The target is a bacterial HEPN domain protein.

Target sequence: MIDYAHDLSRHRLNKAKDVLRQAELLLKNHEYDGSINRSYYAIFNAIRALLALVGLDSRRHTGVISYFDQYFVKTGICEKQLSTIAHTAFDSRQVHDYQDFQSLTYEQAKTQFDEATRFVQAIEQQQMLLMQGKTALPNVP

Starting minibinder: QSDEDIKEEILYILFILIIKLADVIEDLEEIKDKSSGDDKDEIEKIIDILWEIVKILEKIYQKVSQ

The two are predicted to dock like this:
């Protein structure tokens, strides 16, 4: 039998890992704006993996991040630094999506990739604990 | 072939449609972010329609799973 919430959560985390591998490839090939973009979407899909466990979704990126903050960070399930990482990545994506920026540095892209790697790893650990029932799911409306 | 086997096949197909449409929506969000003016608005409309289709598919999934 398919457990919809768990299967969707696993799919979204697998997507996050695939996107993170894309971010690394782009970084190594000096495609720094693309790497920053992929780093954000890795974080975004990882958040949606947690939201799937409680049946939450949002049409808006800011709604996804807000649900993460409200139900996973404020509750103590996820560390406060993960919220900072998510918000920084969202802001950096918007700045670096402009076509008129001339160049980005390796250090900027590497920093965002390292933060996204840390984020996805932390979410995978929390997803596992939540799915195993070792951490209680947050209460949602 | 039992009714439960048919039910599980239907649920699997619905799940695949849901995740594939969700992936298309994400790709369109990325294209929208790089677009401007009328193109951005038209991509937004497409995303809204696909989002509603995904919500309908999720409702059908829940009904079949009962």
């Amino acid at each position: 039998m398919i457990d919809y919430a768990h299967d969707l959560s696993r799919h979204r985390l697998n997507k996050a890992k695939d996107v993170l591998r894309q971010a690394e490839l782009l970084l190594k090939n000096h495609e720094y704006d693309g790497s920053i973009n992929r780093s954000y979407y890795a974080i975004f899909n990882a958040i949606r993996a947690l939201l799937a466990l409680v049946g939450l979704d949002s049409r808006r990126h800011t709604g996804v991040i807000s649900y993460f903050d409200q139900y996973f960070v404020k509750t103590g399930i996820c560390e406060k630094q993960l919220s900072t990482i998510a918000h920084t990545a969202f802001d950096s994506r918007q700045v670096h999506d402009y076509q008129d920026f001339q160049s980005l540095t390796y250090e900027q892209a590497k920093t965002q990739f390292d933060e996204a790697t840390r984020f996805v790893q932390a979410i995978e650990q929390q997803q596992m604990l939540l799915m195993q029932g070792k951490t209680a799911l947050p209460n949602v409306p | 072939q039992s009714d439960e086997d048919i039910k599980e096949e239907i649920l699997y197909i619905l799940f695949i449609l849901i995740i594939k449409l969700a992936d298309v929506i994400e790709d369109l969000e990325e294209i929208k972010d790089k677009s401007s003016g009328d193109d951005k608005d038209e991509i937004e409309k497409i995303i809204d329609i696909l989002w509603e289709i995904v919500k309908i598919l999720e409702k059908i999934y829940q009904k079949v799973s009962q």

All structures and binding effects described here are model predictions, and experiments could show something different.

The first variant makes the replacements Asp23→Glu, Glu26→Ser, Glu30→Met and Trp51→Ser in the starting binder, which serves as the template. The predicted effect is strongly negative. In the template, the three acids on helix 1 pair with the target's Lys15 and Arg38, while Trp51 on helix 2 lies across target Asp57, Ser58 and Arg59. The variant cannot be placed reliably on the target, and the loss cannot be assigned to any one replacement.

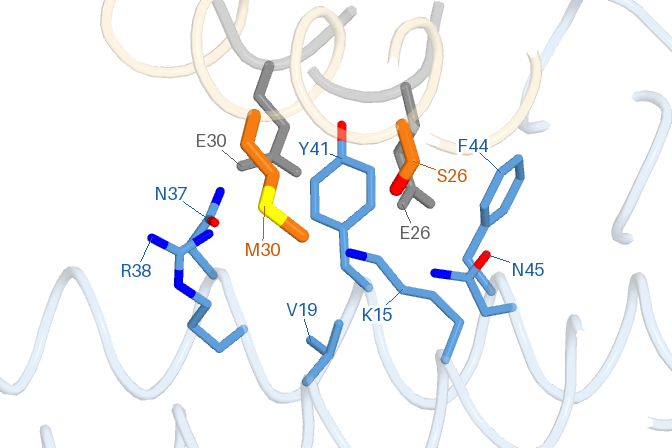
Glu30→Met and Glu26→Ser, with old side chains in gray, new ones in orange and target residues, including Lys15, Arg38, Tyr41 and Asn45, in blue. The close-ups each come from a single predicted structure, whose polar contacts are dashed; the text follows the consensus of the predictions, so the two can differ.

With Glu4→His, Asp33→Asn, Lys55→His and Tyr61→Arg, predicted binding is much weaker. Again no dependable binding position emerges. Glu4 only grazes the target, but Asp33 and Lys55 form salt bridges with target Arg93 and Asp57, and Tyr61 rests against target Tyr4. Giving up those charge pairs along with an aromatic contact is a plausible cause.

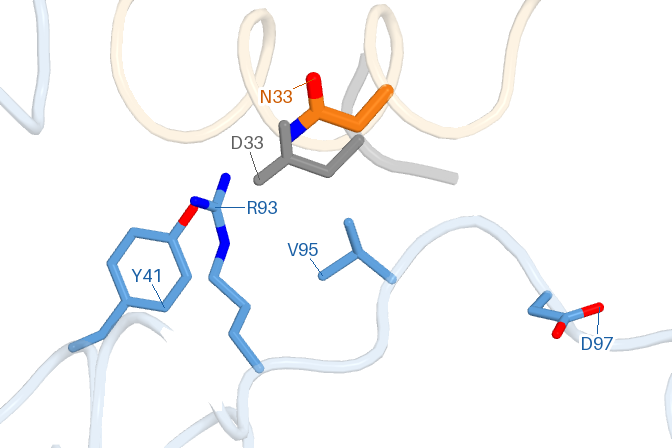
Asp33→Asn beside target Tyr41, Arg93, Val95 and Asp97.

The combination of Glu4→Val, Ile18→Arg, Glu29→Asp and Asp33→Glu underperforms by a wide margin in silico. Glu33 keeps the salt bridge to target Arg93, and Asp29 leaves target Arg59 to hydrogen bond with target Tyr41 and His61. Arg18 still touches target Tyr4 and reaches Asp57, but it also brings positive charge close to the target's Arg12 and Arg48. That repulsion may contribute, although the variant does not isolate it.

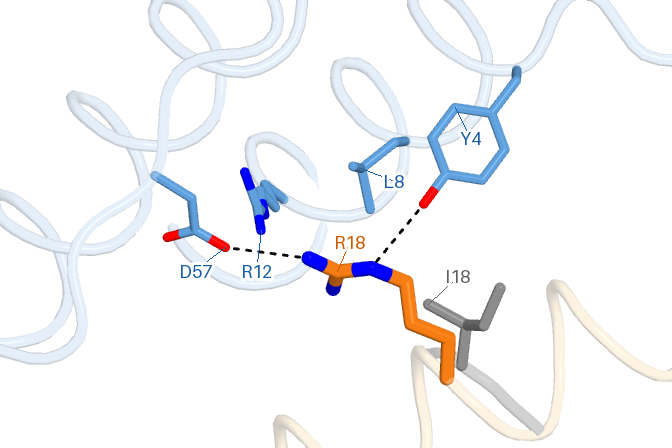
Ile18→Arg among target Tyr4, Leu8, Arg12 and Asp57.

Next come Asp33→Asn, Ile47→Ala, Glu58→His and Tyr61→His, and computed binding goes down. Both new histidines maintain contact with target Tyr4. Neutral Asn33, however, exchanges the salt bridge to target Arg93 for contact with target Asp97, and the small Ala47 hardly reaches target Arg59. New hydrogen bonds from binder Glu30 to target Asn37 and Tyr41 apparently do not compensate.

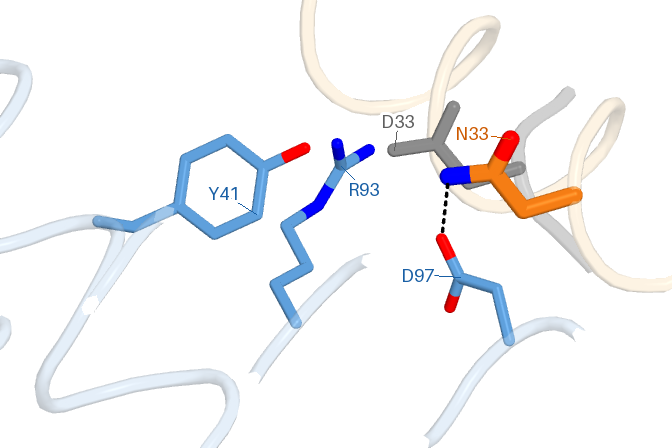
Asp33→Asn with target Tyr41, Arg93 and Asp97.

A variant carrying Glu8→Asp, Glu44→Tyr, Trp51→Gln and Glu58→Asp is predicted to be severely damaging. There is no trustworthy complex to inspect, so only the template offers clues. There, Glu44 pairs with target Arg59, Trp51 covers the loop bearing that arginine, and Glu58 hydrogen bonds to target Tyr4. Contacts along the length of helix 2 are therefore altered at once.

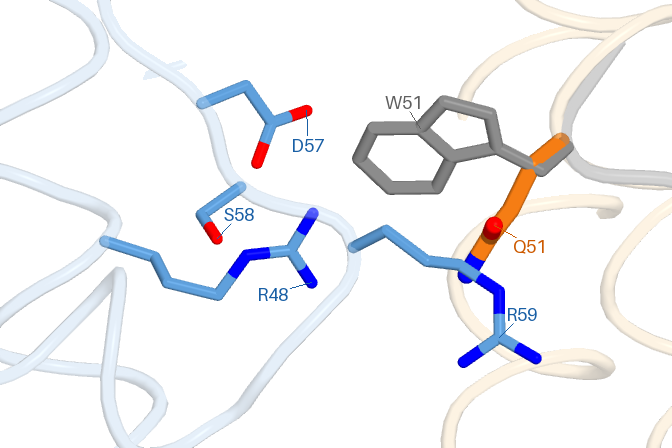
Trp51→Gln, with the variant superimposed on the template's pose, near target Arg48, Asp57, Ser58 and Arg59.

Ile47→Thr, alone on helix 2, is predicted to be tolerated, with little change either way. Isoleucine packs against target Arg59, whereas threonine hydrogen bonds to it, and binder Glu44 loses its salt bridge to the same arginine. Gain and loss may roughly cancel. The template keeps Ile47.

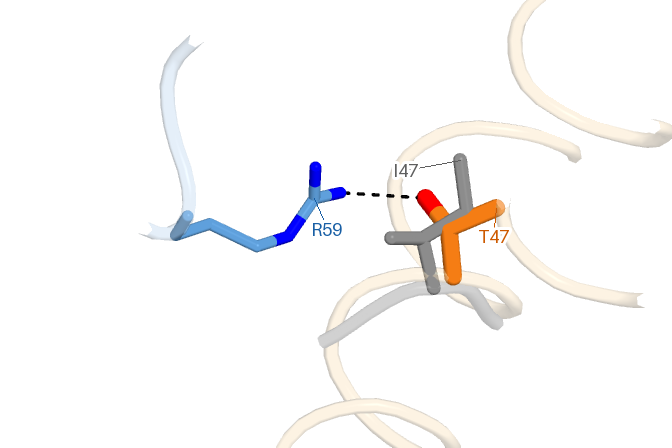
Ile47→Thr next to target Arg59.

For Glu8→Asn, Phe15→Tyr, Glu30→Met and Asp33→Asn, all on helix 1, the predicted effect is negative. Tyr15 hydrogen bonds to the backbone of target Asp7 but loses the phenylalanine's contact with target Leu8. Met30 lies against target Arg38 and Tyr41, Asn33 merely brushes target Arg93, and binder Asp23 switches from target Lys15 to His11. Every variant with Asn33 has now fallen behind, which suggests the charge matters, though other replacements always accompany it.

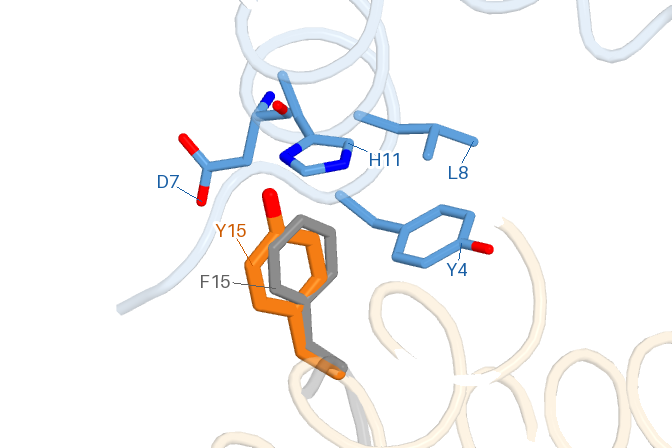
Phe15→Tyr with target Tyr4, Asp7, Leu8 and His11.

Glu29→Asp by itself outperforms the template in silico. The glutamate forms a salt bridge with target Arg59, while the aspartate, one methylene shorter, sits against target His61 and hydrogen bonds to it. Arg59 already has acidic partners on helix 2, so engaging the histidine may be the better use of this position. Asp29 is carried forward in the new template. It was also part of the variant containing Arg18, which shows how a group can conceal a useful replacement.

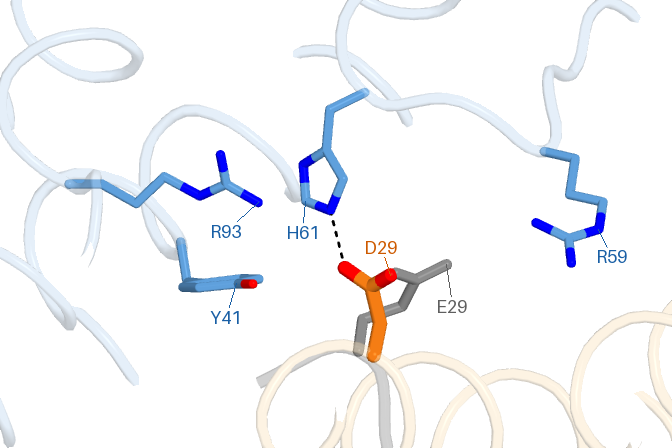
Glu29→Asp among target Tyr41, Arg59, His61 and Arg93.

With Ile18→Phe on helix 1, computed binding goes down sharply. The isoleucine leans on target Tyr4, and the phenylalanine contacts target Leu8 instead. Both side chains are hydrophobic, so the shape of isoleucine against the tyrosine seems important, although this exchange of contacts hardly explains so large a drop.

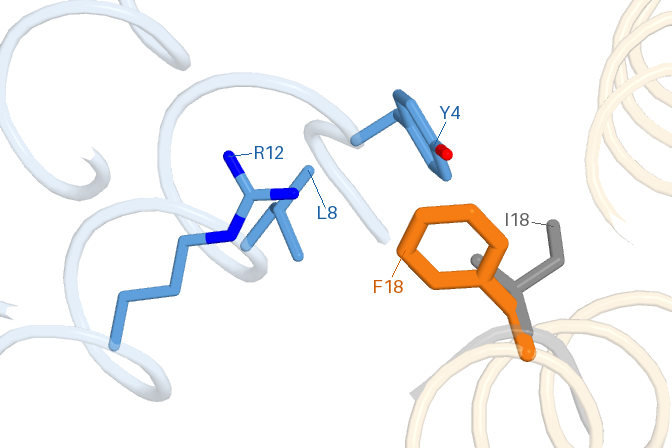
Ile18→Phe near target Tyr4, Leu8 and Arg12.

One residue along, Ile19→Val leaves predicted binding about the same. Valine touches target His11 just as isoleucine does, suggesting that the extra carbon adds little. The template stays as it is.

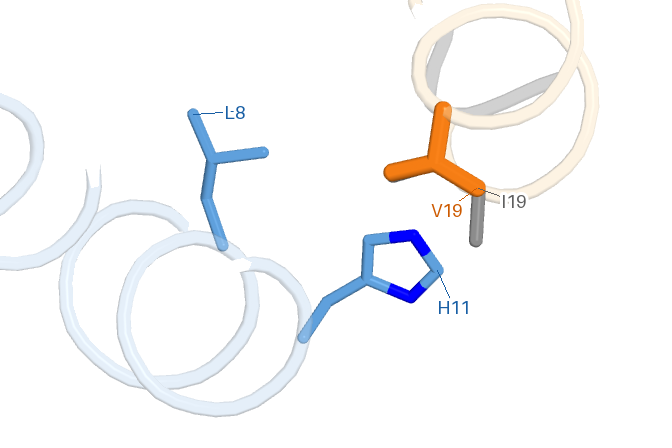
Ile19→Val beside target Leu8 and His11.

Combining Ile19→Val with Glu30→Met, Glu44→Asp and Gln62→His is predicted to be advantageous. Val19 stays on target His11. Met30 gives up the salt bridge to target Arg38 and lays its flexible, nonpolar side chain along that arginine and Tyr41. Asp44 retains a salt bridge to target Arg59, though not the glutamate's link to Arg60, and His62 reaches target Tyr4, where glutamine has no lasting contact. Binder Asp29 and Asp33 also settle against target Tyr41, and Asp33 gains a hydrogen bond to target Asn37. Fuller packing around the two tyrosines could explain the gain, but no single replacement can be credited. All four enter the template.

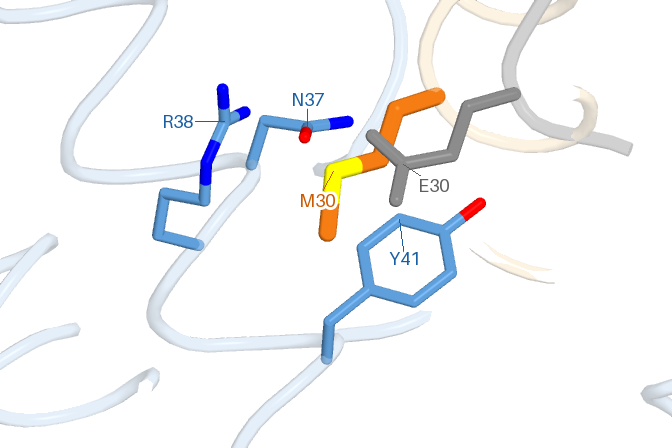
Glu30→Met with target Asn37, Arg38 and Tyr41.

On this template, Asp44→Trp gives weaker predicted binding. The aspartate's salt bridge to target Arg59 disappears, and the indole only skims the arginine, offering little in return. Farther away, binder Asp33 loses its hydrogen bond to target Asn37, and Asp29 trades packing for a hydrogen bond at target Tyr41.

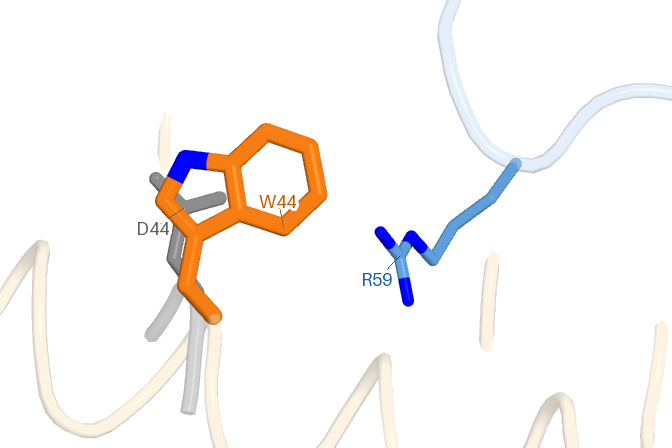
Asp44→Trp next to target Arg59.

Phe15→Trp, Ile18→Leu, Asp48→Glu and Lys55→Glu together have a large negative predicted effect. The binder shifts on the target. Trp15 keeps the phenylalanine's partners, but Leu18 and Glu48 make no consistent contact, and Glu55, with its charge reversed, pairs with target Arg59 in place of Asp57. The causes cannot be separated, but even the conservative replacements lose their contacts in this setting.

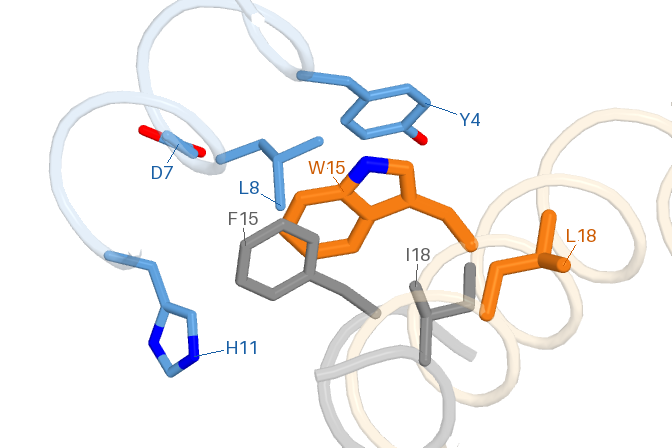
Phe15→Trp and Ile18→Leu with target Tyr4, Asp7, Leu8 and His11.

The Asp44→Val variant underperforms in silico. Valine scarcely reaches target Arg59, and binder Asp29 and Asp33 change their contacts just as they do with Trp44. A small and a large hydrophobic residue both fall short, which points to a preference for an acid. The salt bridge may not be the whole explanation, since the Thr47 variant loses it at no evident cost.

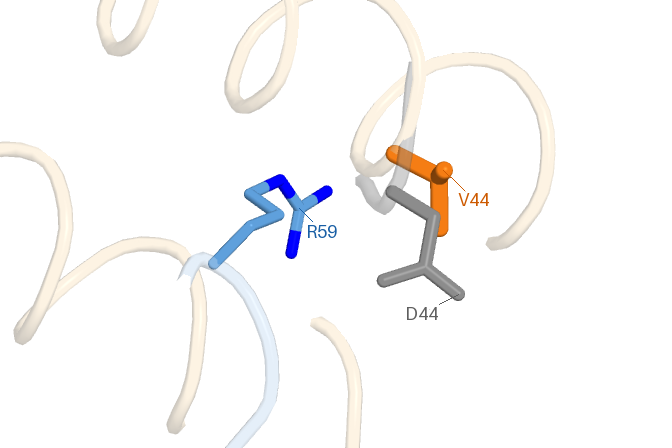
Asp44→Val beside target Arg59.

When Phe15→Glu, Glu26→Pro, Glu58→Asp and Ser65→Arg are made together, predicted binding is far weaker. No convincing arrangement of the two proteins results. Glu15 would put a charge where phenylalanine covers target Tyr4, Asp7 and Leu8. Pro26 would remove the glutamate's links to target Lys15 and Asn45 and, lacking an amide hydrogen, could distort helix 1. Either is a reasonable suspect, but neither is tested alone.

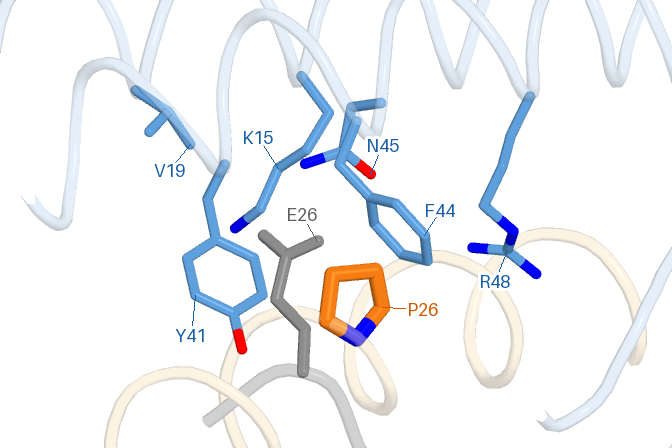
Glu26→Pro among target Lys15, Tyr41, Phe44 and Asn45.

Trp51→Gln on its own is predicted to be highly damaging. Glutamine touches and hydrogen bonds to target Arg59, but no longer covers Asp57 and Ser58 as the broad indole does. Helix 1 is affected too, with binder Glu26 losing its salt bridge to target Lys15 and Asp33 its hydrogen bond to target Asn37. The tryptophan probably helps seat the whole binder, consistent with the earlier variants that put serine or glutamine here.

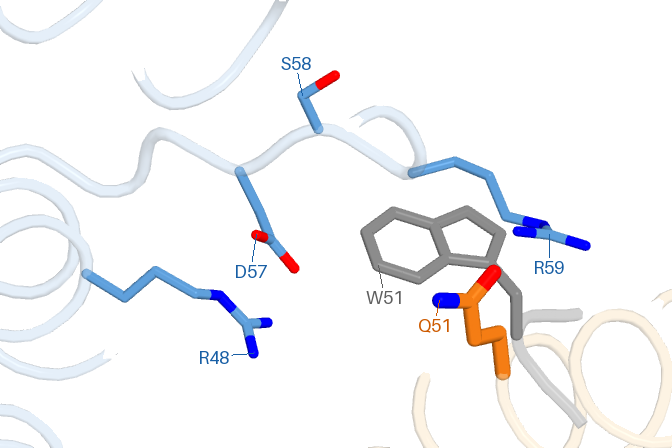
Trp51→Gln with target Arg48, Asp57, Ser58 and Arg59.

After Ile16→Leu on helix 1, computed binding is essentially unchanged. Neither side chain engages the target in a sustained way, and the position remains hydrophobic. The template keeps Ile16.

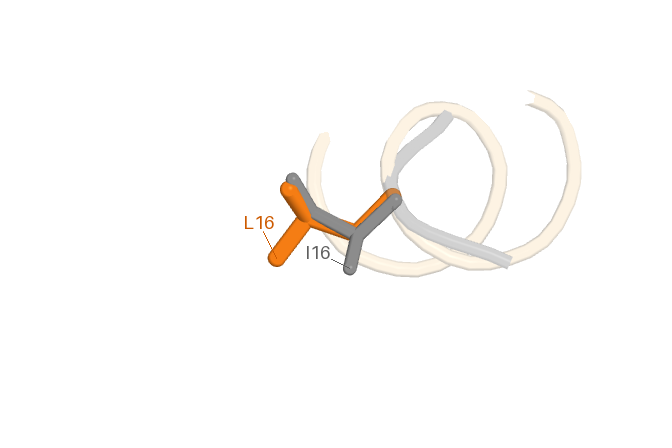
Ile16→Leu, with no target residue near enough to be drawn.

Ser65→Ala, near the end of helix 2, has a neutral predicted effect. Neither residue holds a contact with the target, so removing the hydroxyl appears to cost the interface nothing. Ser65 is retained.

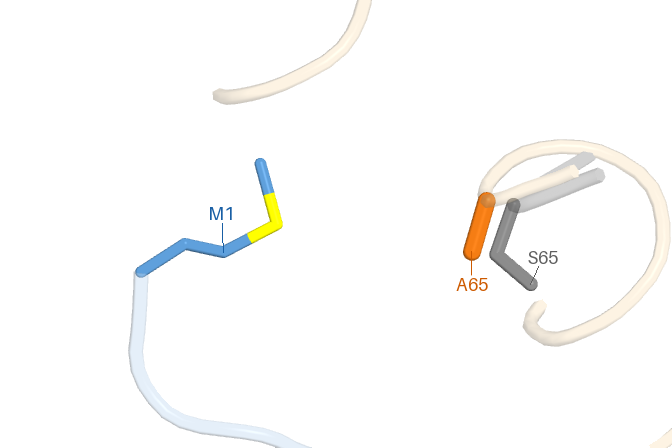
Ser65→Ala with target Met1.

With Glu58→Lys, computed binding goes down. The glutamate packs against and hydrogen bonds to target Tyr4, despite lying near the similarly charged target Asp57. Lysine forms a salt bridge with Asp57, but it leaves the tyrosine and approaches target Arg12, while binder Lys55 loses its own bridge to Asp57. The reversal seems to exchange one repulsion for another and to displace an existing charge pair. Glu58 stays.

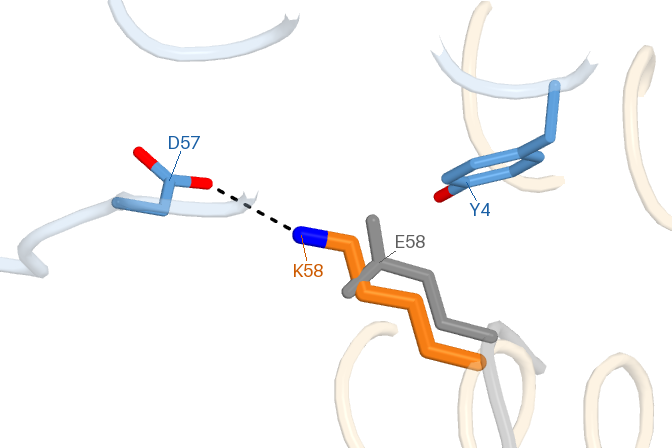
Glu58→Lys near target Tyr4 and Asp57.

The best design overall is the template carrying Ile19→Val, Glu29→Asp, Glu30→Met, Glu44→Asp and Gln62→His. Its predicted binding is much stronger than that of the starting binder, and its interface is modelled with confidence.

Final sequence: QSDEDIKEEILYILFILIVKLADVIEDLDMIKDKSSGDDKDEIDKIIDILWEIVKILEKIYHKVSQ

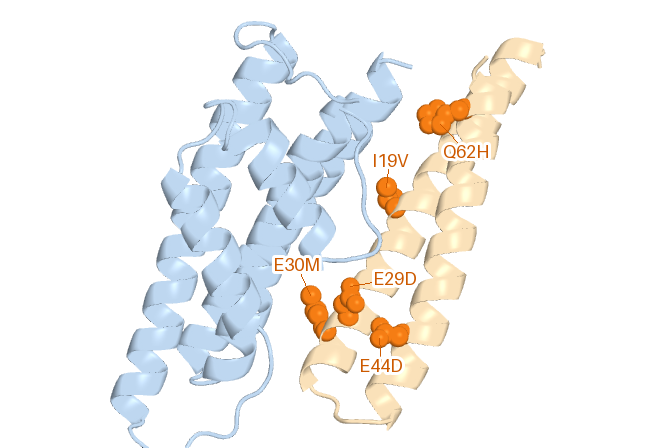
The whole final complex, with the target in pale blue, the binder in pale orange and the side chains that differ from the start as orange spheres.

Against this target, the predictions favor well-fitted hydrophobic side chains set among acids that meet a largely basic surface. The clearest requirements are the binder's Trp51, a broad aromatic over the target loop from Asp57 to Arg59, and Ile18, a branched aliphatic against target Tyr4. Binder Phe15, Glu58, Tyr61 and His62 also surround that tyrosine, while either isoleucine or valine at position 19 serves for target His11.

Among the polar positions, the predictions prefer the short Asp29 facing target His61 and an acid at position 44 facing target Arg59, alongside binder Asp48. The best model also pairs binder Asp23 and Glu26 with target Lys15, binder Asp33 with target Arg93, and binder Lys55 with target Asp57, and lays Met30 over target Arg38 and Tyr41. The case for these, and for Asp48, is less direct, because they change only in groups.

The replacements to avoid, by the same predictions, are a smaller polar residue at binder position 51, phenylalanine at 18, a hydrophobic residue at 44 and lysine at 58. Neutralizing Asp33, or introducing Arg18 or Pro26, also looks unfavorable, with less certainty. Positions 16, 47 and 65 accept the modest replacements tried, with no predicted gain.